A tryptophan on a strand of the target, a GLPGLI family protein, marks a site where aromatic and aliphatic side chains lie among charged ones. The binder is a nanobody.

Target sequence: MKKQIPFLLFLVFIQFQSLQAQQETAQQVLEKAIAYHDPNGNWGGLKTTFKVTMTTPERPERVSTIQVDFPKQVFNLTVKQAENTSHFKITNDGCDITLNGSAEFSEEDKEKMRLTCERGNFMKDYYTYLYGLPMKLNDPGTQLNPKVQKKTFKGKEYLVLNVTYDAEVGTDEWYFYFDPSTYAMEVYQFYHDESKNDGEYILLEGIEEINGIKMPKTRAWYVNKDNKYLGTDTLDKI

Starting binder: QVQLQESGGGLVQPGGSLRLSCAASGTDIGLIDMGWYRQAPGKERELVASIYPINRTEYAESVEGRFTISRDNVKNTLYLQMNSLKPEDTAMYYCRDDETYSWGQGTQVTVSS

Predicted structure:
Amino acid sequence: MKKQIPFLLFLVFIQFQSLQAQQETAQQVLEKAIAYHDPNGNWGGLKTTFKVTMTTPERPERVSTIQVDFPKQVFNLTVKQAENTSHFKITNDGCDITLNGSAEFSEEDKEKMRLTCERGNFMKDYYTYLYGLPMKLNDPGTQLNPKVQKKTFKGKEYLVLNVTYDAEVGTDEWYFYFDPSTYAMEVYQFYHDESKNDGEYILLEGIEEINGIKMPKTRAWYVNKDNKYLGTDTLDKI
Amino acid sequence: QVQLQESGGGLVQPGGSLRLSCAASGTDIGLIDMGWYRQAPGKERELVASIYPINRTEYAESVEGRFTISRDNVKNTLYLQMNSLKPEDTAMYYCRDDETYSWGQGTQVTVSS
Repeated sequence: MKKQIPFLLFLVFIQFQSLQAQQETAQQVLEKAIAYHDPNGNWGGLKTTFKVTMTTPERPERVSTIQVDFPKQVFNLTVKQAENTSHFKITNDGCDITLNGSAEFSEEDKEKMRLTCERGNFMKDYYTYLYGLPMKLNDPGTQLNPKVQKKTFKGKEYLVLNVTYDAEVGTDEWYFYFDPSTYAMEVYQFYHDESKNDGEYILLEGIEEINGIKMPKTRAWYVNKDNKYLGTDTLDKI
Repeated sequence: QVQLQESGGGLVQPGGSLRLSCAASGTDIGLIDMGWYRQAPGKERELVASIYPINRTEYAESVEGRFTISRDNVKNTLYLQMNSLKPEDTAMYYCRDDETYSWGQGTQVTVSS
């Protein structure tokens, strides 16, 4: 005659589990996004070359060629700018810089063109971070907010992850927007001080598939506060 | 054609603060490398601070922790917040578009009692 209490408790447990199953954690969303972009887990061992062409309304385009070999921890950047070609090679042993094919360049040219290992390392971090998203969100020092937001942005609904970093890594507040059915990353946005609505959002369109990784082909940059268009980076393999 | 105009320099006591501005026109500065440089009398021009896209920053060792570079892409303006100023910070300060190598005209900072 005590069967009703077990049945009621069983229904309550089912309902609690059903409610929890309707809410994805931020980590679950990230894992699905990484599975969309890097289904074979190839990012950590990536060895490839790709080209990034930056176009802006008022400037000639800038062409950068990036070569990575993550197993050997080798990064190469070639930048063509006006009549000059600079090359930065960053390894565990240091860095090597050439200007127009020569490792010997004047102190004046070094200062003028910022031909330093410090700049080379910043450029390595820049390209490996932005072009490694969302996989880079698993890096040490990343603080993933466990709450998944659902936001309408530019007429589309997204799953949105909020990310901050340990102070030694970065101070900006980041938001990553994922298609709720495919988990493709379609927008990322950052704020320097969110209360001022400063910072930029980046619209991601198209896919360039590099070593089985689905990378956004174009990155169009806009100012958060007034939607001012700043320019577009276009990714091409080879 | 890039045009850069610095302002905000002046005379300040040791330990004081100044905020330099560099208004840019003829181009947007939000996706390019920008820098603040300075030149003291009889010395070569030196890098003080750099800012890259996504506000990645680099500082000269002599100013790290005291100076902060930033930019406002709505106003198309680069800033240098200078705190805890020392007599050694006395110099002409220039902003530069680090992609075209275009300089502003400079603004004088003098730290003296």

That tryptophan is Trp221, with each chain numbered sequentially rather than by an antibody scheme. All structures and binding outcomes here are computed, not measured. Each variant changes the template, the best binder so far.

## Variant 1

Is binding tighter, looser or the same after changing leucine 31 to phenylalanine, isoleucine 54 to glutamine and tyrosine 101 to leucine?

Prediction: Much looser. In the template, Leu31 in CDR1 and Ile54 in CDR2 both rest against target Trp221, while Tyr101 in CDR3 meets target Lys112 and Met113. The variant cannot be placed reliably, and no single change can take the blame. The template stays.

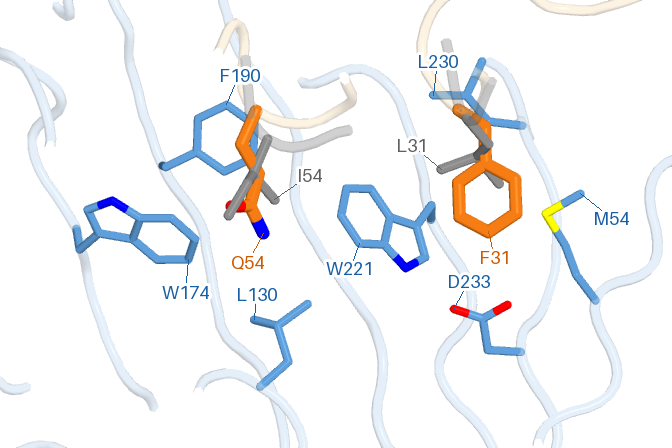
Leucine 31 to phenylalanine and isoleucine 54 to glutamine, old side chains gray and new orange, with target residues including Trp174, Phe190 and Trp221 in blue. Only one of the repeated predictions is pictured each time, with dashes for its possible hydrogen bonds; some don't hold up in repeat predictions, and the text doesn't count them.

## Variant 2

Does binding go up, go down or stay flat with proline 53 to tryptophan?

Prediction: Far down. Pro53 in CDR2 only grazes target Tyr126, and its replacement leaves no dependable model of the complex. A large, rigid ring may not fit here. Proline is kept.

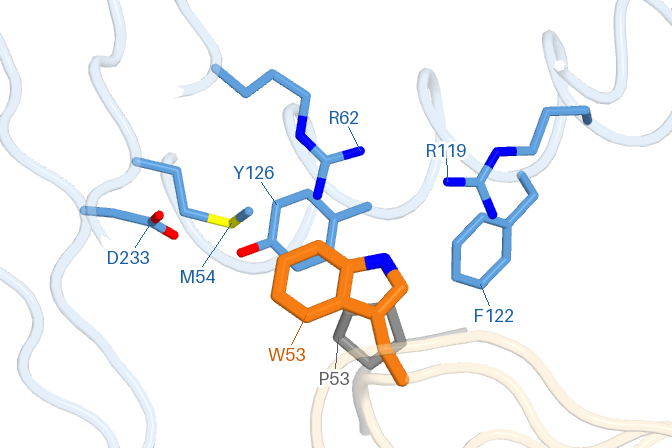
Proline 53 to tryptophan, with target Arg62, Phe122, Tyr126 and Asp233.

## Variant 3

Does leucine 31 to glycine make a weaker binder?

Prediction: Yes, much weaker. Binder Leu31 lies against target Trp221, Leu230 and Gly231, whereas the glycine variant finds no convincing placement. Losing the side chain probably removes hydrophobic packing and may loosen the loop. Leucine remains.

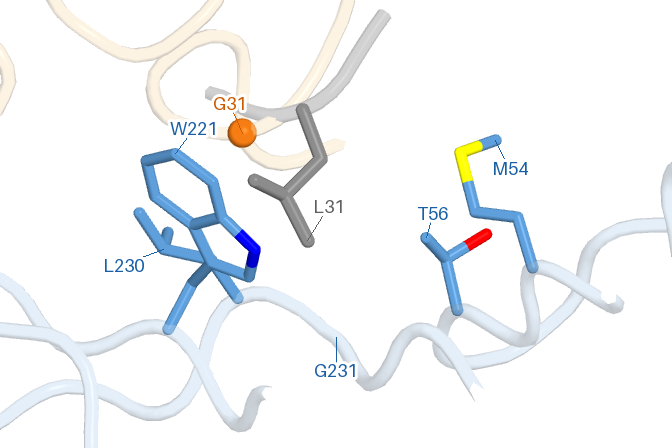
Leucine 31 to glycine, with target Trp221, Leu230 and Gly231.

## Variant 4

What is the verdict on tyrosine 101 to aspartate: tighter, looser or the same?

Prediction: About the same. The aspartate gives up tyrosine's contact with target Met113, but still touches Lys112 and forms a salt bridge with it. Charge pairing may offset the lost packing. The template is unchanged.

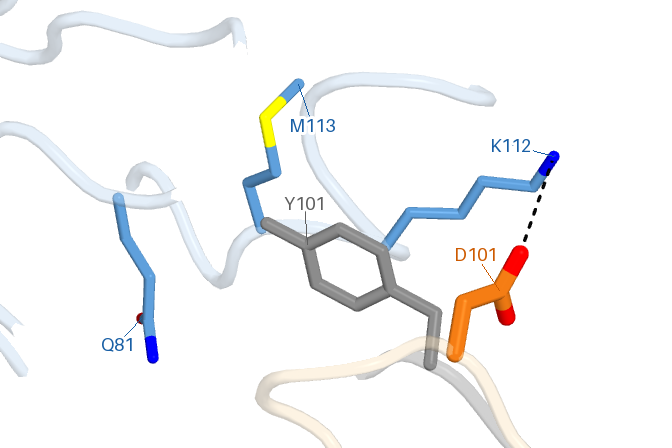
Tyrosine 101 to aspartate, with target Gln81, Lys112 and Met113.

## Variant 5

Up, down or flat: where does binding go with leucine 31 to phenylalanine alone?

Prediction: Down. The ring keeps leucine's partners and adds target Met54, Thr56 and Thr232, while binder Thr27 loses its packing against target Arg59. The extra bulk may shift CDR1 unfavorably, so touching more need not mean fitting better. The change is dropped.

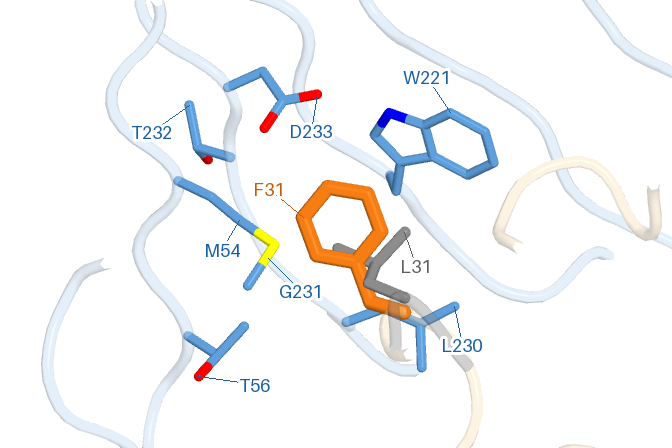
Leucine 31 to phenylalanine, with target Met54, Thr56, Trp221 and Leu230.

## Variant 6

Is the binder weaker with glycine 30 to isoleucine, aspartate 33 to tyrosine and tyrosine 52 to leucine?

Prediction: Yes, far weaker. Binder Ile30 gains packing against target Glu200 and Leu230, and binder Tyr33 and Leu52 both reach target Met123. However, Asp33's salt bridge to target Arg119 disappears, as do hydrogen bonds from binder Tyr52 and Ser50 to target Arg114. These polar losses may outweigh the new packing, though the changes cannot be separated. None is kept.

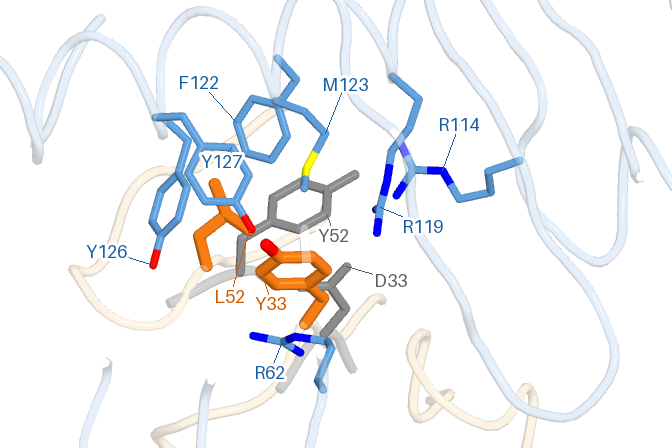
Tyrosine 52 to leucine and aspartate 33 to tyrosine, with target Arg114, Arg119, Phe122 and Met123.

## Variant 7

Does isoleucine 54 to alanine leave binding tighter, looser or the same?

Prediction: Looser. Isoleucine nestles among target Tyr126, Trp174, Phe190 and Trp221, of which alanine reaches only Trp174. A methyl group probably underfills this aromatic pocket. The template stands.

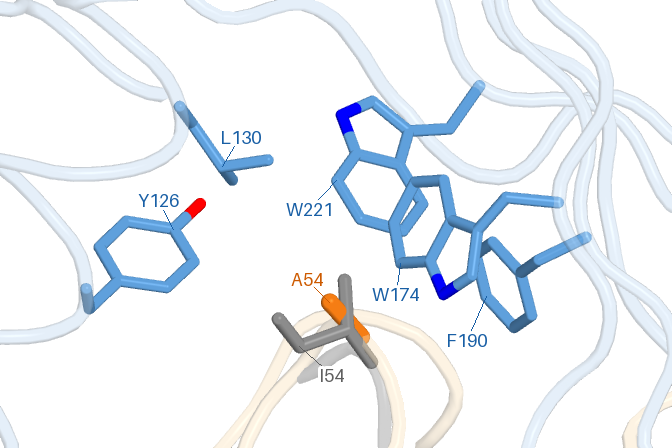
Isoleucine 54 to alanine, with target Tyr126, Trp174, Phe190 and Trp221.

## Variant 8

Is binding up, down or flat after proline 53 to arginine?

Prediction: Up. Where proline hardly reaches target Tyr126, arginine hydrogen-bonds to it, lies against it and Trp221, and forms a salt bridge with target Asp233. These gains apparently outweigh the nearby positive charge of target Arg62. A flexible chain may thread into space that tryptophan cannot use. This variant becomes the template.

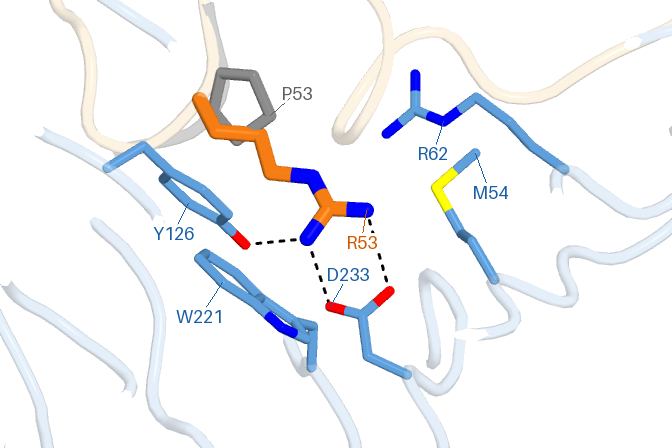
Proline 53 to arginine, with target Arg62, Tyr126, Trp221 and Asp233.

## Variant 9

Does glycine 30 to asparagine weaken binding?

Prediction: Yes, it is weaker. In CDR1, asparagine presses against target Leu230, which glycine only brushes, and backbone hydrogen bonds to target Glu58 appear nearby. These contacts do not explain the decline. Glycine stays.

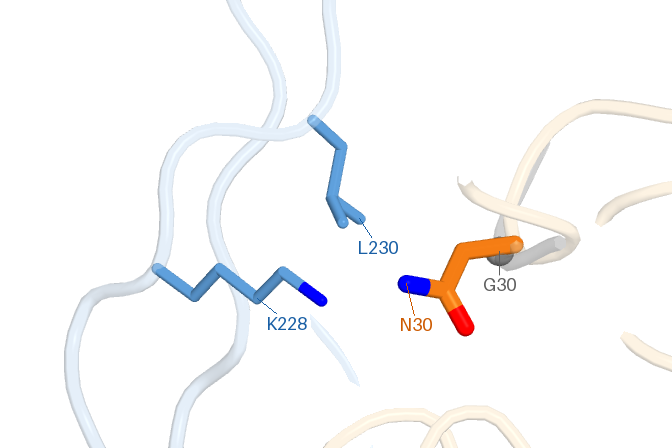
Glycine 30 to asparagine, with target Lys228 and Leu230.

## Variant 10

With binder Arg53 in place, does leucine 31 to phenylalanine give tighter, looser or the same binding?

Prediction: Much looser. The ring again adds target Met54 and Thr56 to leucine's partners, while binder Asn73 loses a backbone hydrogen bond to target Lys228. Poorly accommodated bulk remains a plausible cause. The template keeps leucine.

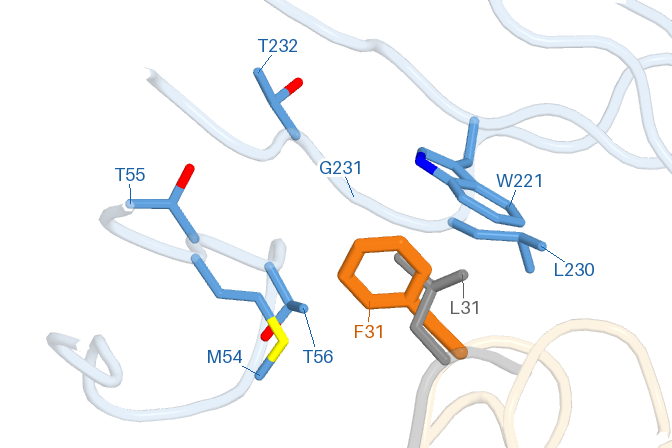
Leucine 31 to phenylalanine, with target Met54, Thr56, Trp221 and Gly231.

## Variant 11

Does tyrosine 101 to methionine send binding up or down, or leave it flat?

Prediction: Essentially flat. Methionine keeps the contact with target Met113 and loses Lys112, the reverse of aspartate's trade. This suggests a tolerant position. Tyrosine is retained.

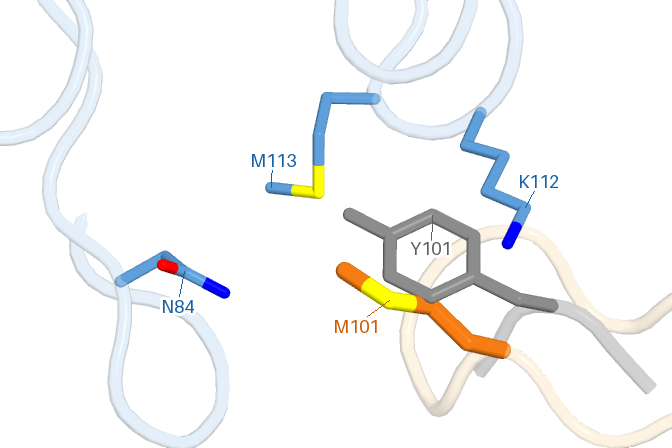
Tyrosine 101 to methionine, with target Asn84, Lys112 and Met113.

## Variant 12

Might isoleucine 32 to phenylalanine make the binder weaker?

Prediction: No, stronger. In CDR1, isoleucine touches target Arg59; phenylalanine keeps that contact and extends to Met54 and Thr56. Binder Leu31 also gains contact with target Met54, and binder Asp28 adds a backbone hydrogen bond to target Arg59. A ring seems to cover this patch more comfortably from position 32 than from 31. The change joins the template.

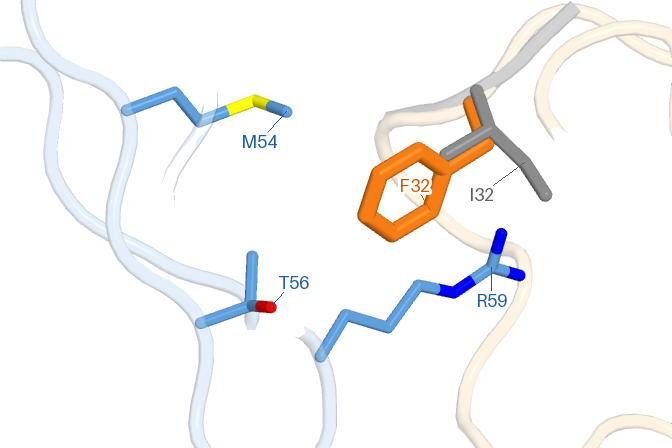
Isoleucine 32 to phenylalanine, with target Met54, Thr56 and Arg59.

## Variant 13

Tighter, looser or the same: what follows glycine 26 to arginine, leucine 31 to tyrosine and asparagine 55 to aspartate?

Prediction: Looser. Binder position 26 still scarcely meets target Glu58, and position 55 keeps its hydrogen bond to target His192. Binder Tyr31 adds contact with target Thr56 and a hydrogen bond to Asp233, but binder Thr27 loses packing against target Arg59. The phenylalanine variants cast suspicion on the ring at 31, although it is not isolated here. The template holds.

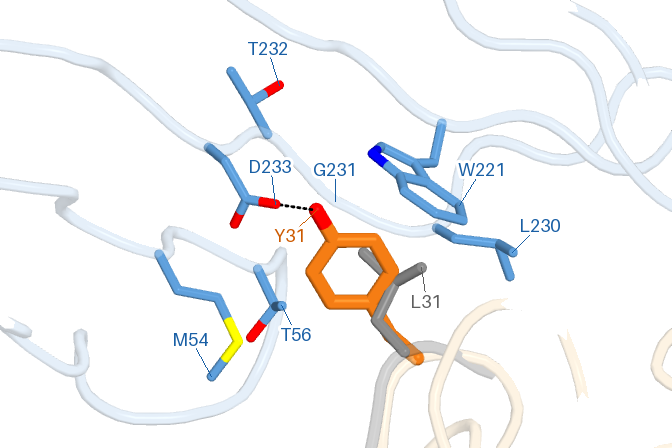
Leucine 31 to tyrosine, with target Met54, Thr56, Trp221 and Asp233.

## Variant 14

Is binding up, down or flat with isoleucine 29 to tyrosine, isoleucine 54 to alanine and arginine 56 to phenylalanine?

Prediction: Up. In CDR1, Tyr29 leans on target Glu58, where isoleucine only skims Arg59. In CDR2, Phe56 keeps arginine's contact with target Phe122 and adds Tyr126 and Tyr129, placing a ring against an aromatic helix face. Binder Ala54 retains target Trp174 and Trp221 but loses Leu130 and Phe190.

Since alanine alone is unfavorable in an earlier template, the new rings may compensate for it, but no change can be credited individually. All are carried forward.

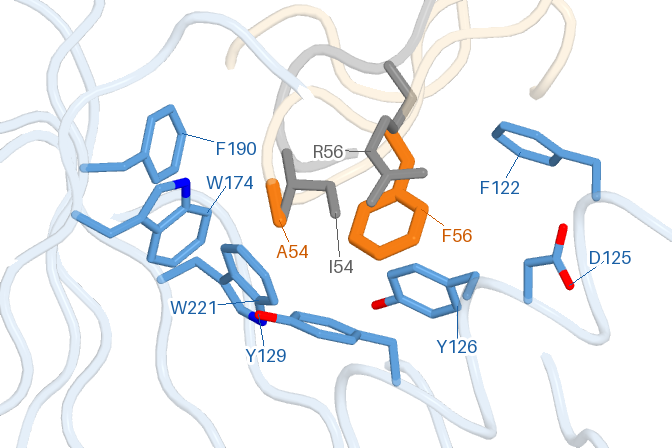
Isoleucine 54 to alanine and arginine 56 to phenylalanine, with target Phe122, Tyr126, Tyr129, Trp174 and Trp221.

## What the predictions favor

The best design is variant 14: QVQLQESGGGLVQPGGSLRLSCAASGTDYGLFDMGWYRQAPGKERELVASIYRANFTEYAESVEGRFTISRDNVKNTLYLQMNSLKPEDTAMYYCRDDETYSWGQGTQVTVSS

It carries Tyr29, Phe32, Arg53, Ala54 and Phe56, and is predicted to bind far better than the start, with a confidently modelled interface.

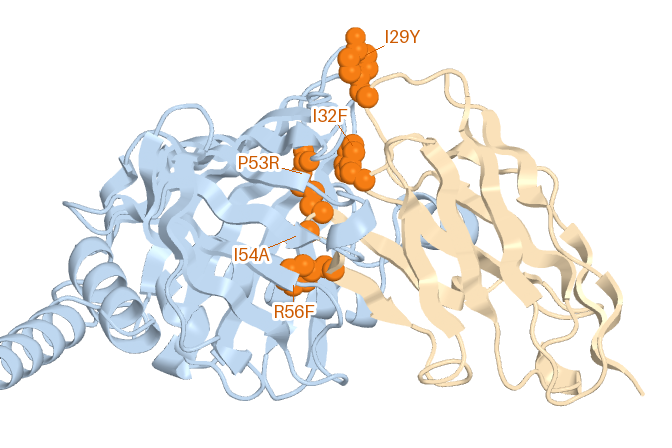
The final complex, target pale blue and binder pale orange, with side chains that differ from the start as orange spheres.

The predictions most clearly favor a long, positive side chain at binder position 53, reaching past target Tyr126 and Trp221 to Asp233, and an aromatic ring at 32 against target Met54 and Thr56. Rings at binder positions 29 and 56 are supported only together with Ala54.

Around this core, the best model keeps binder Asp33, Glu58, Asp97, Asp98 and Glu99 paired with the target's arginines at 59, 62, 114 and 119. Binder position 101 accepts tyrosine, aspartate or methionine about equally.

The predictions favor keeping binder Gly30 and Leu31, although neither makes a notable contact in the final model. They advise against glycine or an aromatic ring at 31, tryptophan at 53, alanine at 54 on its own, and combinations that trade the polar contacts of Asp33 and Tyr52 for hydrophobic packing.